The target is a 2-amino-thiazoline-4-carboxylic acid hydrolase from Alphaproteobacteria.

Target sequence: MNSDIPILHRREIEARVIQPIYKEMVEAFGKKAALEVLSRAIASDAIVHGKNCAETQEGKNDIAGFVELFKLWTAEEALTIDLLEETNHVLSFNVTRCRYAEMYDKMGISEIGAVLSCGRDGNFCKGYNPDLTLERSQTIMRGASFCDFRYQLIDEEEDFTEE

Starting nanobody, numbered sequentially along the chain: QVQLQESGGGSVQAGGSLKLSCAASGRILIIILMGWFRQAPGQDREFVATIFINGLPVYADSVKGRFTISRDNAKNTGYLQMNSLKPEDTAVYYCAAIILIDLEALKFKAYWGQGTQVTVSS

Modelled complex:
């Protein structure tokens, strides 16, 4: 498939198919079971997506490589970002506007927006580079005024220096 | 027009094993998800396990490590291997599936089997 499309477009296409499936799952299984099944499916897909990106990316799967990949998520101003820190081991920023959240609201599926998008972020890291971790205590999707993305890369090979 | 038929239920002593099958028949385009739910007398219907078309399983905590769900997409059949059975697993087990019924309209519908009894004696 075309891997070059902006992630915002990809999420819209995915959501349009997921929405009717989710509604049938809720009616048949109840909301608790439907959310659990959906959440696990999305998390698994995110891990696979991260692994595929790592395998096709040129160079190291480090912070710089991740920032380059992240352009697909920010394409078409899908996220408004306030960058706080970017080093070889740390990437910290706040998201102050999230068009993914606005899109899900327009579609009438805000209740699963966090599952469809926010729930991917840490799992993507697991697939991309197991030593890259995400800490995030709040999201716009869940009602906060901003998302606090705090990535750390724990890479023992980074201790090796050229002299 | 779509029917789900469970089989493989029965009685077994604690610690034993059973394998349930769920065969879907009729006008089927794509089975997106197949799963198992169970209901003991006087209890609400309880989620047990599901499996997506790509083979991804999801289990309830009460059965993890003991039950294994699988599916054969070519046969439109799902399976639940139940090991290390406990008296608490005694219930009627229902197969469920989410099936694409109209590709152009992107319509899906849930289907249920009639249930099969599993009895685990101590």
């Amino acid at each position: 498939m075309n891997s070059d499309i902006p992630i915002l477009h990809r999420r819209e296409i995915e959501a349009r198919v997921i929405q009717p499936i989710y509604k049938e799952m809720v009616e048949a299984f109840g909301k608790k079971a439907a959310l659990e099944v959906l959440s696990r499916a999305i998390a698994s897909d995110a891990i696979v997506h991260g692994k595929n990106c790592a395998e096709t990316q040129e160079g190291k799967n480090d912070i710089a490589g991740f920032v380059e990949l992240f352009k697909l998520w920010t394409a078409e101003e899908a996220l408004t970002i306030d960058l706080l820190e970017e080093t070889n081991h740390v990437l910290s920023f706040n998201v102050t506007r999230c068009r993914y959240a606005e899109m899900y609201d327009k579609m009438g599926i805000s209740e699963i927006g966090a599952v469809l998008s926010c729930g991917r972020d840490g799992n993507f890291c697991k697939g991309y580079n197991p030593d890259l971790t995400l800490e995030r205590s709040q999201t716009i999707m869940r009602g906060a005024s901003f998302c606090d993305f705090r990535y750390q890369l724990i890479d023992e090979e980074e201790d090796f220096t050229e002299e | 027009q779509v029917q789900l038929q469970e089989s493989g239920g029965g009685s077994v002593q604690a610690g034993g094993s059973l394998k349930l099958s769920c065969a879907a028949s009729g006008r089927i385009l794509i089975i997106i998800l197949m799963g198992w739910f169970r209901q003991a007398p006087g209890q609400d219907r309880e989620f047990v396990a599901t499996i997506f078309i790509n083979g991804l399983p999801v289990y309830a905590d009460s059965v993890k490590g003991r039950f294994t769900i699988s599916r054969d997409n070519a046969k439109n059949t799902g399976y639940l291997q139940m090991n290390s059975l406990k008296p608490e697993d005694t219930a009627v087990y229902y197969c469920a599936a989410i099936i694409l019924i109209d590709l152009e309209a992107l319509k899906f519908k849930a289907y249920w089997g009639q249930g099969t009894q599993v009895t685990v004696s101590s």

Every structure and binding effect described here is a computed prediction, and none has been measured.

For the Ile32Val/Leu56Trp variant, predicted binding to the target deteriorates. In the parent, here the starting nanobody, Ile32 in CDR1 only grazes target Ile21, while Leu56 in CDR2 rests against target Ala41 and Ser44. The variant cannot be placed on the target with confidence. Tryptophan may be too bulky for the leucine's spot, but the two changes come together, so neither can be singled out.

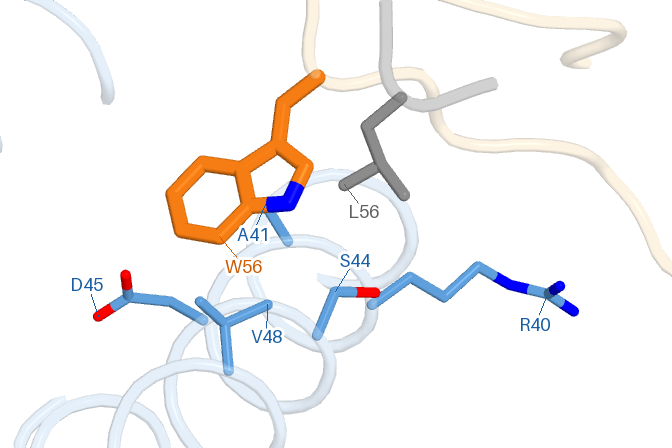
Leu56Trp near target Arg40, Ala41, Ser44, Asp45 and Val48, with the old side chain in gray, the new one in orange and target residues in blue. Each close-up shows one of several predicted models, with close polar atoms joined by dashes; the text follows the consensus of the predictions, so the two can differ.

With Phe52Asp included, the binder is expected to fall far short of the parent. Phe52 in CDR2 covers target Val37 and Ala41, a small nonpolar patch on a helix, and with aspartate no reliable complex emerges. The likely cost is both the loss of the ring and the placing of a charge against a surface that cannot compensate for it.

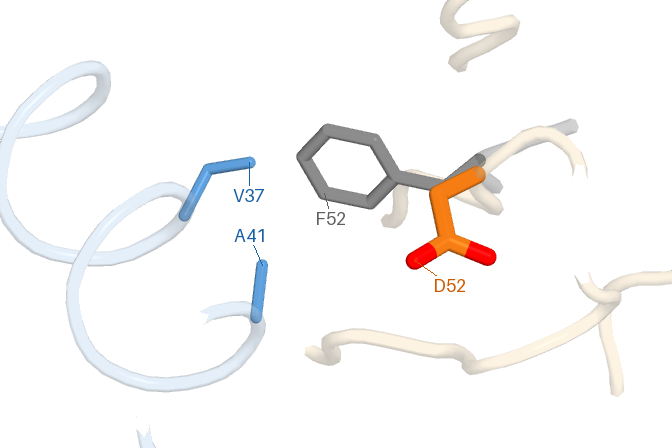
Phe52Asp with target Val37 and Ala41.

Ile98Val may weaken binding relative to the parent. Ile98 in CDR3 nestles against target Glu24, Met25 and Phe29, whereas the valine variant has no well-defined binding mode. Valine keeps the branched shape but is one carbon shorter, which suggests that the full reach of isoleucine matters here.

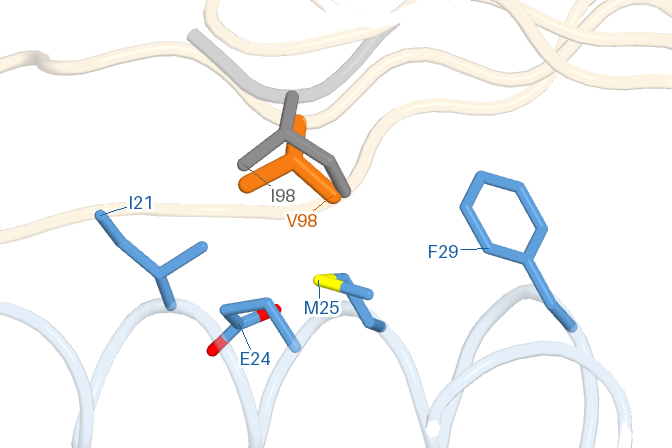
Ile98Val with target Ile21, Glu24, Met25 and Phe29.

For Ile98Met, modelled binding drops sharply. The fit of the binder's isoleucine against target Glu24, Met25 and Phe29 again gives way to an uncertain complex. Methionine is hydrophobic but longer, unbranched and more flexible. Taken with the valine result, this implies that the site selects for shape as well as nonpolar character.

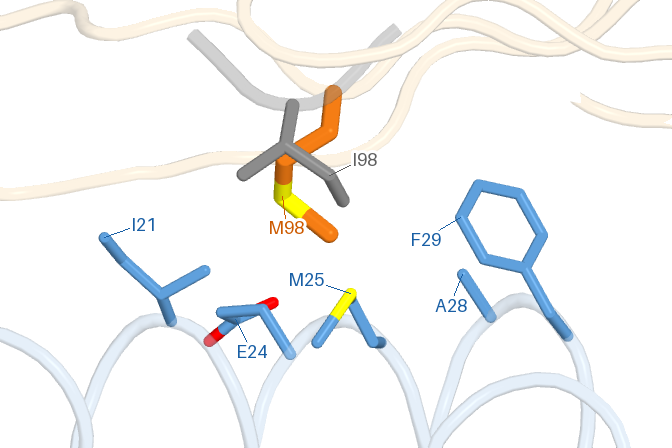
Ile98Met with target Ile21, Glu24, Met25, Ala28 and Phe29.

A binder carrying Leu33Phe is predicted to underperform the parent. Leu33 in CDR1 touches target Phe29, and an aromatic partner for that ring might seem attractive, yet the variant finds no dependable position. Binder Phe37, Ile98 and Trp112 already gather around the same target residue, so there may be no room for another ring.

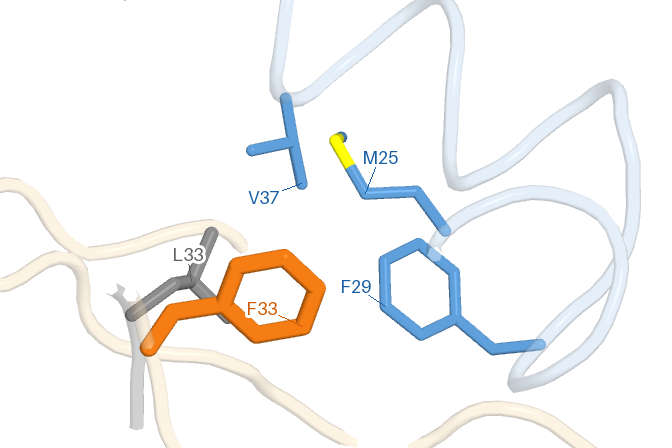
Leu33Phe with target Met25, Phe29 and Val37.

Ala110His may make the binder more potent than the parent. Ala110 in CDR3 hydrogen-bonds to target Glu24 through its backbone. Histidine keeps that bond, adds a side-chain hydrogen bond to the same glutamate, and lies against target Glu24, Glu27 and Ala28. Nearby, binder Phe108 gains contact with Glu24, while binder Trp112 loses Ala28. A ring that can donate a hydrogen bond plausibly suits this acidic stretch of helix, and the variant becomes the parent.

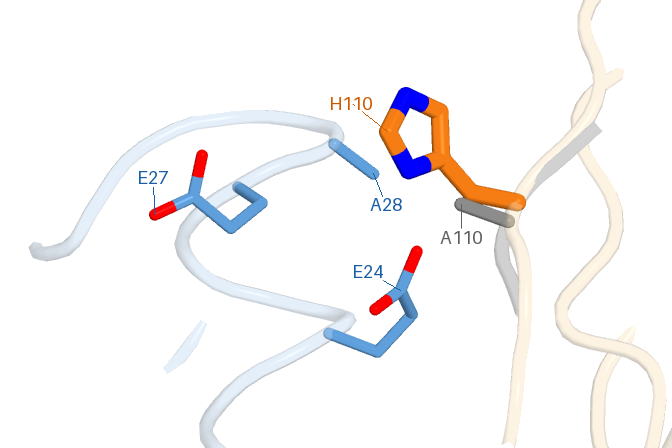
Ala110His with target Glu24, Glu27 and Ala28.

For Phe52Tyr, binding probably deteriorates a great deal. The parent's ring sits over target Val37 and Ala41, and adding just a hydroxyl leaves the complex unresolved. That group may clash or be buried without a partner. As with aspartate, a polar group seems unwelcome on this patch.

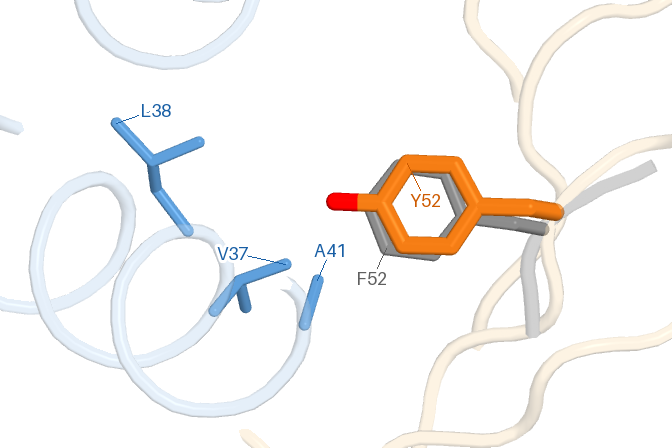
Phe52Tyr with target Val37, Leu38 and Ala41.

With Val58Ile/Tyr59Glu in CDR2, the binder is expected to outbind the parent. Isoleucine retains the valine's contacts with target Val37 and Arg40 and extends to Ala41. Tyr59 only brushes target Glu36, whereas Glu59 forms a backbone hydrogen bond to target Arg40. Elsewhere, binder Leu33 picks up target Met25 and binder Trp112 recovers Ala28.

Fuller packing and the new bond could each help, and their shares cannot be separated. Because the bond uses the backbone, it is not evidence that position 59 needs a negative charge. Both changes are carried forward.

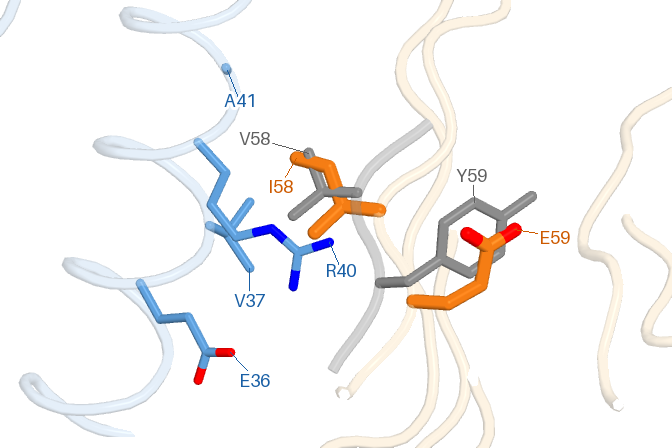
Val58Ile/Tyr59Glu with target Glu36, Val37, Arg40 and Ala41.

Ile58Tyr/Leu106Arg may leave the binder far less potent than the parent. Tyr58 still meets target Val37 and Arg40 but trades Ala41 for Glu36. In CDR3, Leu106 lies against target Val17 and Pro20, while arginine merely skims target Arg16 and Pro20. The backbone hydrogen bond to target Arg40 passes from binder Glu59 to Pro57, and binder Phe47 and Phe108 lose target Glu36 and Glu24, respectively.

Tyrosine may displace CDR2, and arginine gives up a nonpolar contact while approaching a like charge. Either could account for the decline.

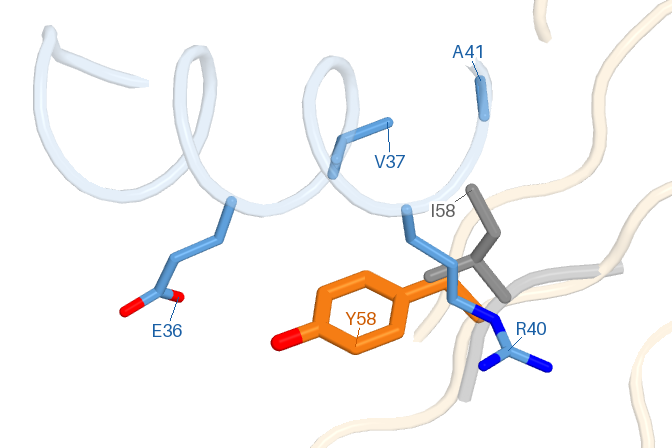
Ile58Tyr with target Glu36, Val37, Arg40 and Ala41.

For Ala105Lys, predicted binding stays about the same. Neither alanine nor lysine at this CDR3 position makes lasting contact with the target, which probably explains why a long, charged side chain is tolerated. The parent keeps its alanine.

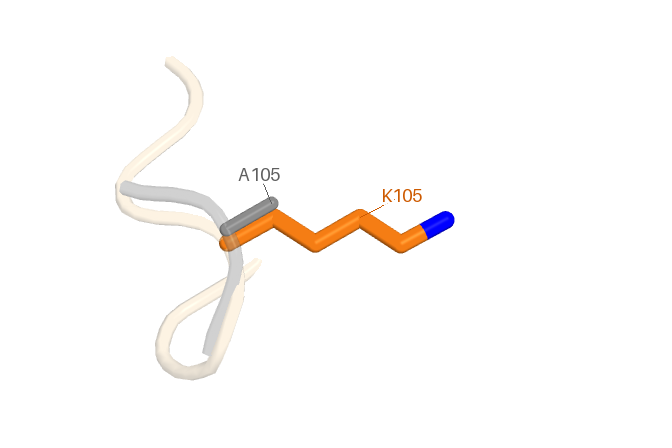
Ala105Lys, with no target residue close enough to be drawn.

With Phe108Asp included, the binder is predicted to trail the parent by a wide margin. Phe108 in CDR3 spreads across target Pro20, Ile21 and Glu24, and no trustworthy complex is obtained with aspartate. The change removes a broad hydrophobic face and would put a negative charge beside Glu24, both plausible penalties.

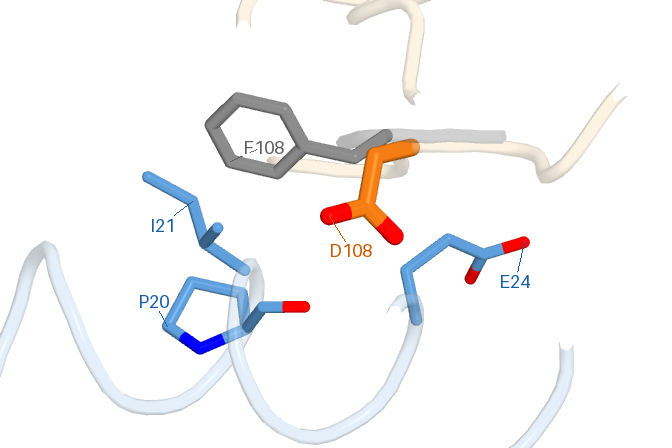
Phe108Asp laid onto the parent's pose, with target Pro20, Ile21 and Glu24.

Thr50Val may strengthen binding over the parent. Thr50 in CDR2 is only in glancing contact with target Val37, while valine settles against it. The two side chains are nearly the same size, with a methyl in place of the hydroxyl, so the gain probably comes from matching a nonpolar surface without adding bulk. This variant becomes the parent.

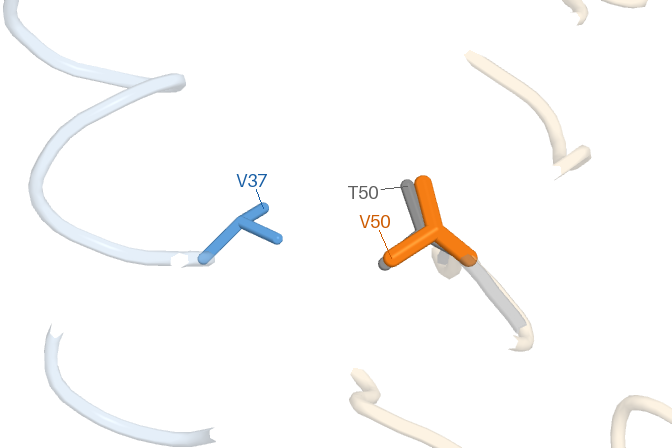
Thr50Val with target Val37.

For the reversion His110Ala, modelled binding weakens. Both the backbone and side-chain hydrogen bonds to target Glu24 disappear, as does the contact with Glu27, leaving alanine only loosely near Glu24 and Ala28. Binder Leu33 and Ile98 regain target Phe29, but binder Ile32 loses target Ile21 and binder Phe108 loses Glu24. Histidine therefore appears to remain useful after the CDR2 changes, perhaps partly by positioning its neighbours, and it stays.

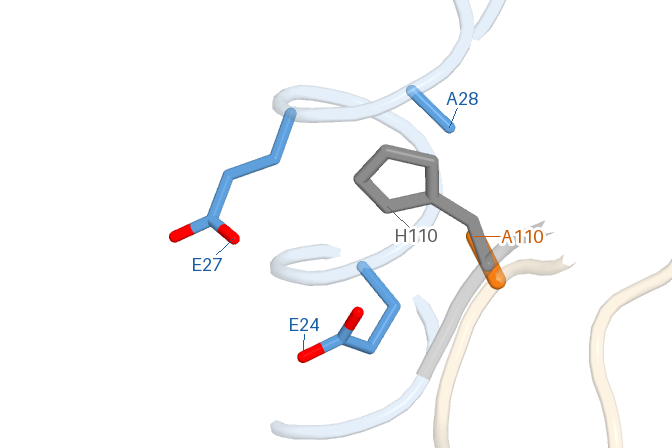
His110Ala with target Glu24, Glu27 and Ala28.

A binder with Ile32Val/Ile98Phe is expected to bind far more weakly than the parent. In this parent, Ile32 is seated against target Ile21, and Ile98 against target Glu24 and Met25. The variant has no convincing placement. A poor fit for phenylalanine would agree with the earlier sensitivity of position 98, but Ile32Val is never tried alone and may contribute too.

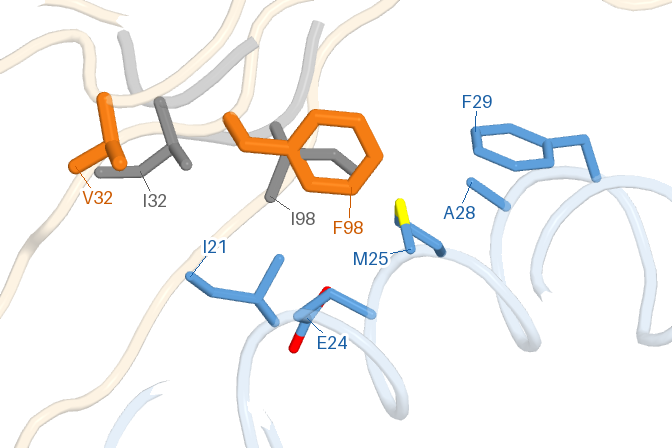
Ile32Val/Ile98Phe with target Ile21, Glu24, Met25, Ala28 and Phe29.

Phe108Lys may make the binder much less potent than the parent. Lysine could in principle pair with target Glu24, yet once the ring over target Pro20, Ile21 and Glu24 is gone, the binding mode becomes uncertain. Since either charge fares badly here, the loss of hydrophobic coverage is the simplest shared explanation.

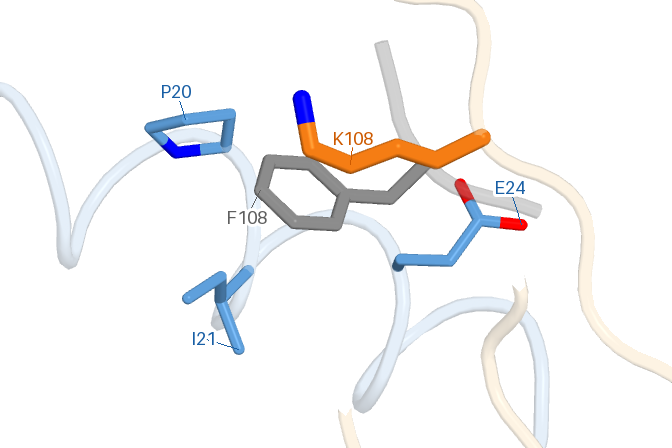
Phe108Lys with target Pro20, Ile21 and Glu24.

The best design overall is Thr50Val/Val58Ile/Tyr59Glu/Ala110His. It has a confidently modelled interface and is predicted to bind far better than the starting nanobody.

Final sequence: QVQLQESGGGSVQAGGSLKLSCAASGRILIIILMGWFRQAPGQDREFVAVIFINGLPIEADSVKGRFTISRDNAKNTGYLQMNSLKPEDTAVYYCAAIILIDLEALKFKHYWGQGTQVTVSS

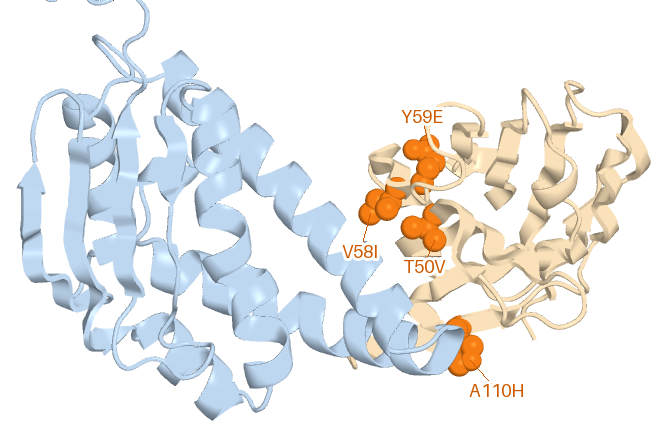
The whole final complex, with the target in pale blue, the binder in pale orange and the side chains that differ from the start as orange spheres.

The predictions favor a closely fitted, mostly hydrophobic binder face against this helical site. Around target Val37, Arg40 and Ala41, they favor valine at binder position 50, phenylalanine at 52 and medium-sized aliphatic residues at 56 and 58, with a backbone hydrogen bond from position 59 to Arg40. The preferences at 56, 58 and 59 are less certain because they rest on paired changes.

Along the target stretch from Val17 to Phe29, the predictions favor leucine at binder position 33, isoleucine at 98 and phenylalanine at 108, with His110 as a polar partner for target Glu24. Binder Ile32 and Leu106 are sensible to keep, though neither is changed in isolation. Framework residues Phe37, Phe47 and Trp112 also contribute contacts but are untested, while position 105 tolerates lysine without evident benefit.

The changes to avoid are polar groups at binder position 52, either charge at 108, a ring at 33, a shorter or more flexible side chain at 98, and a return to alanine at 110. Large aromatics at 56, 58 and 98 and arginine at 106 are also suspect, although each appears only alongside another change.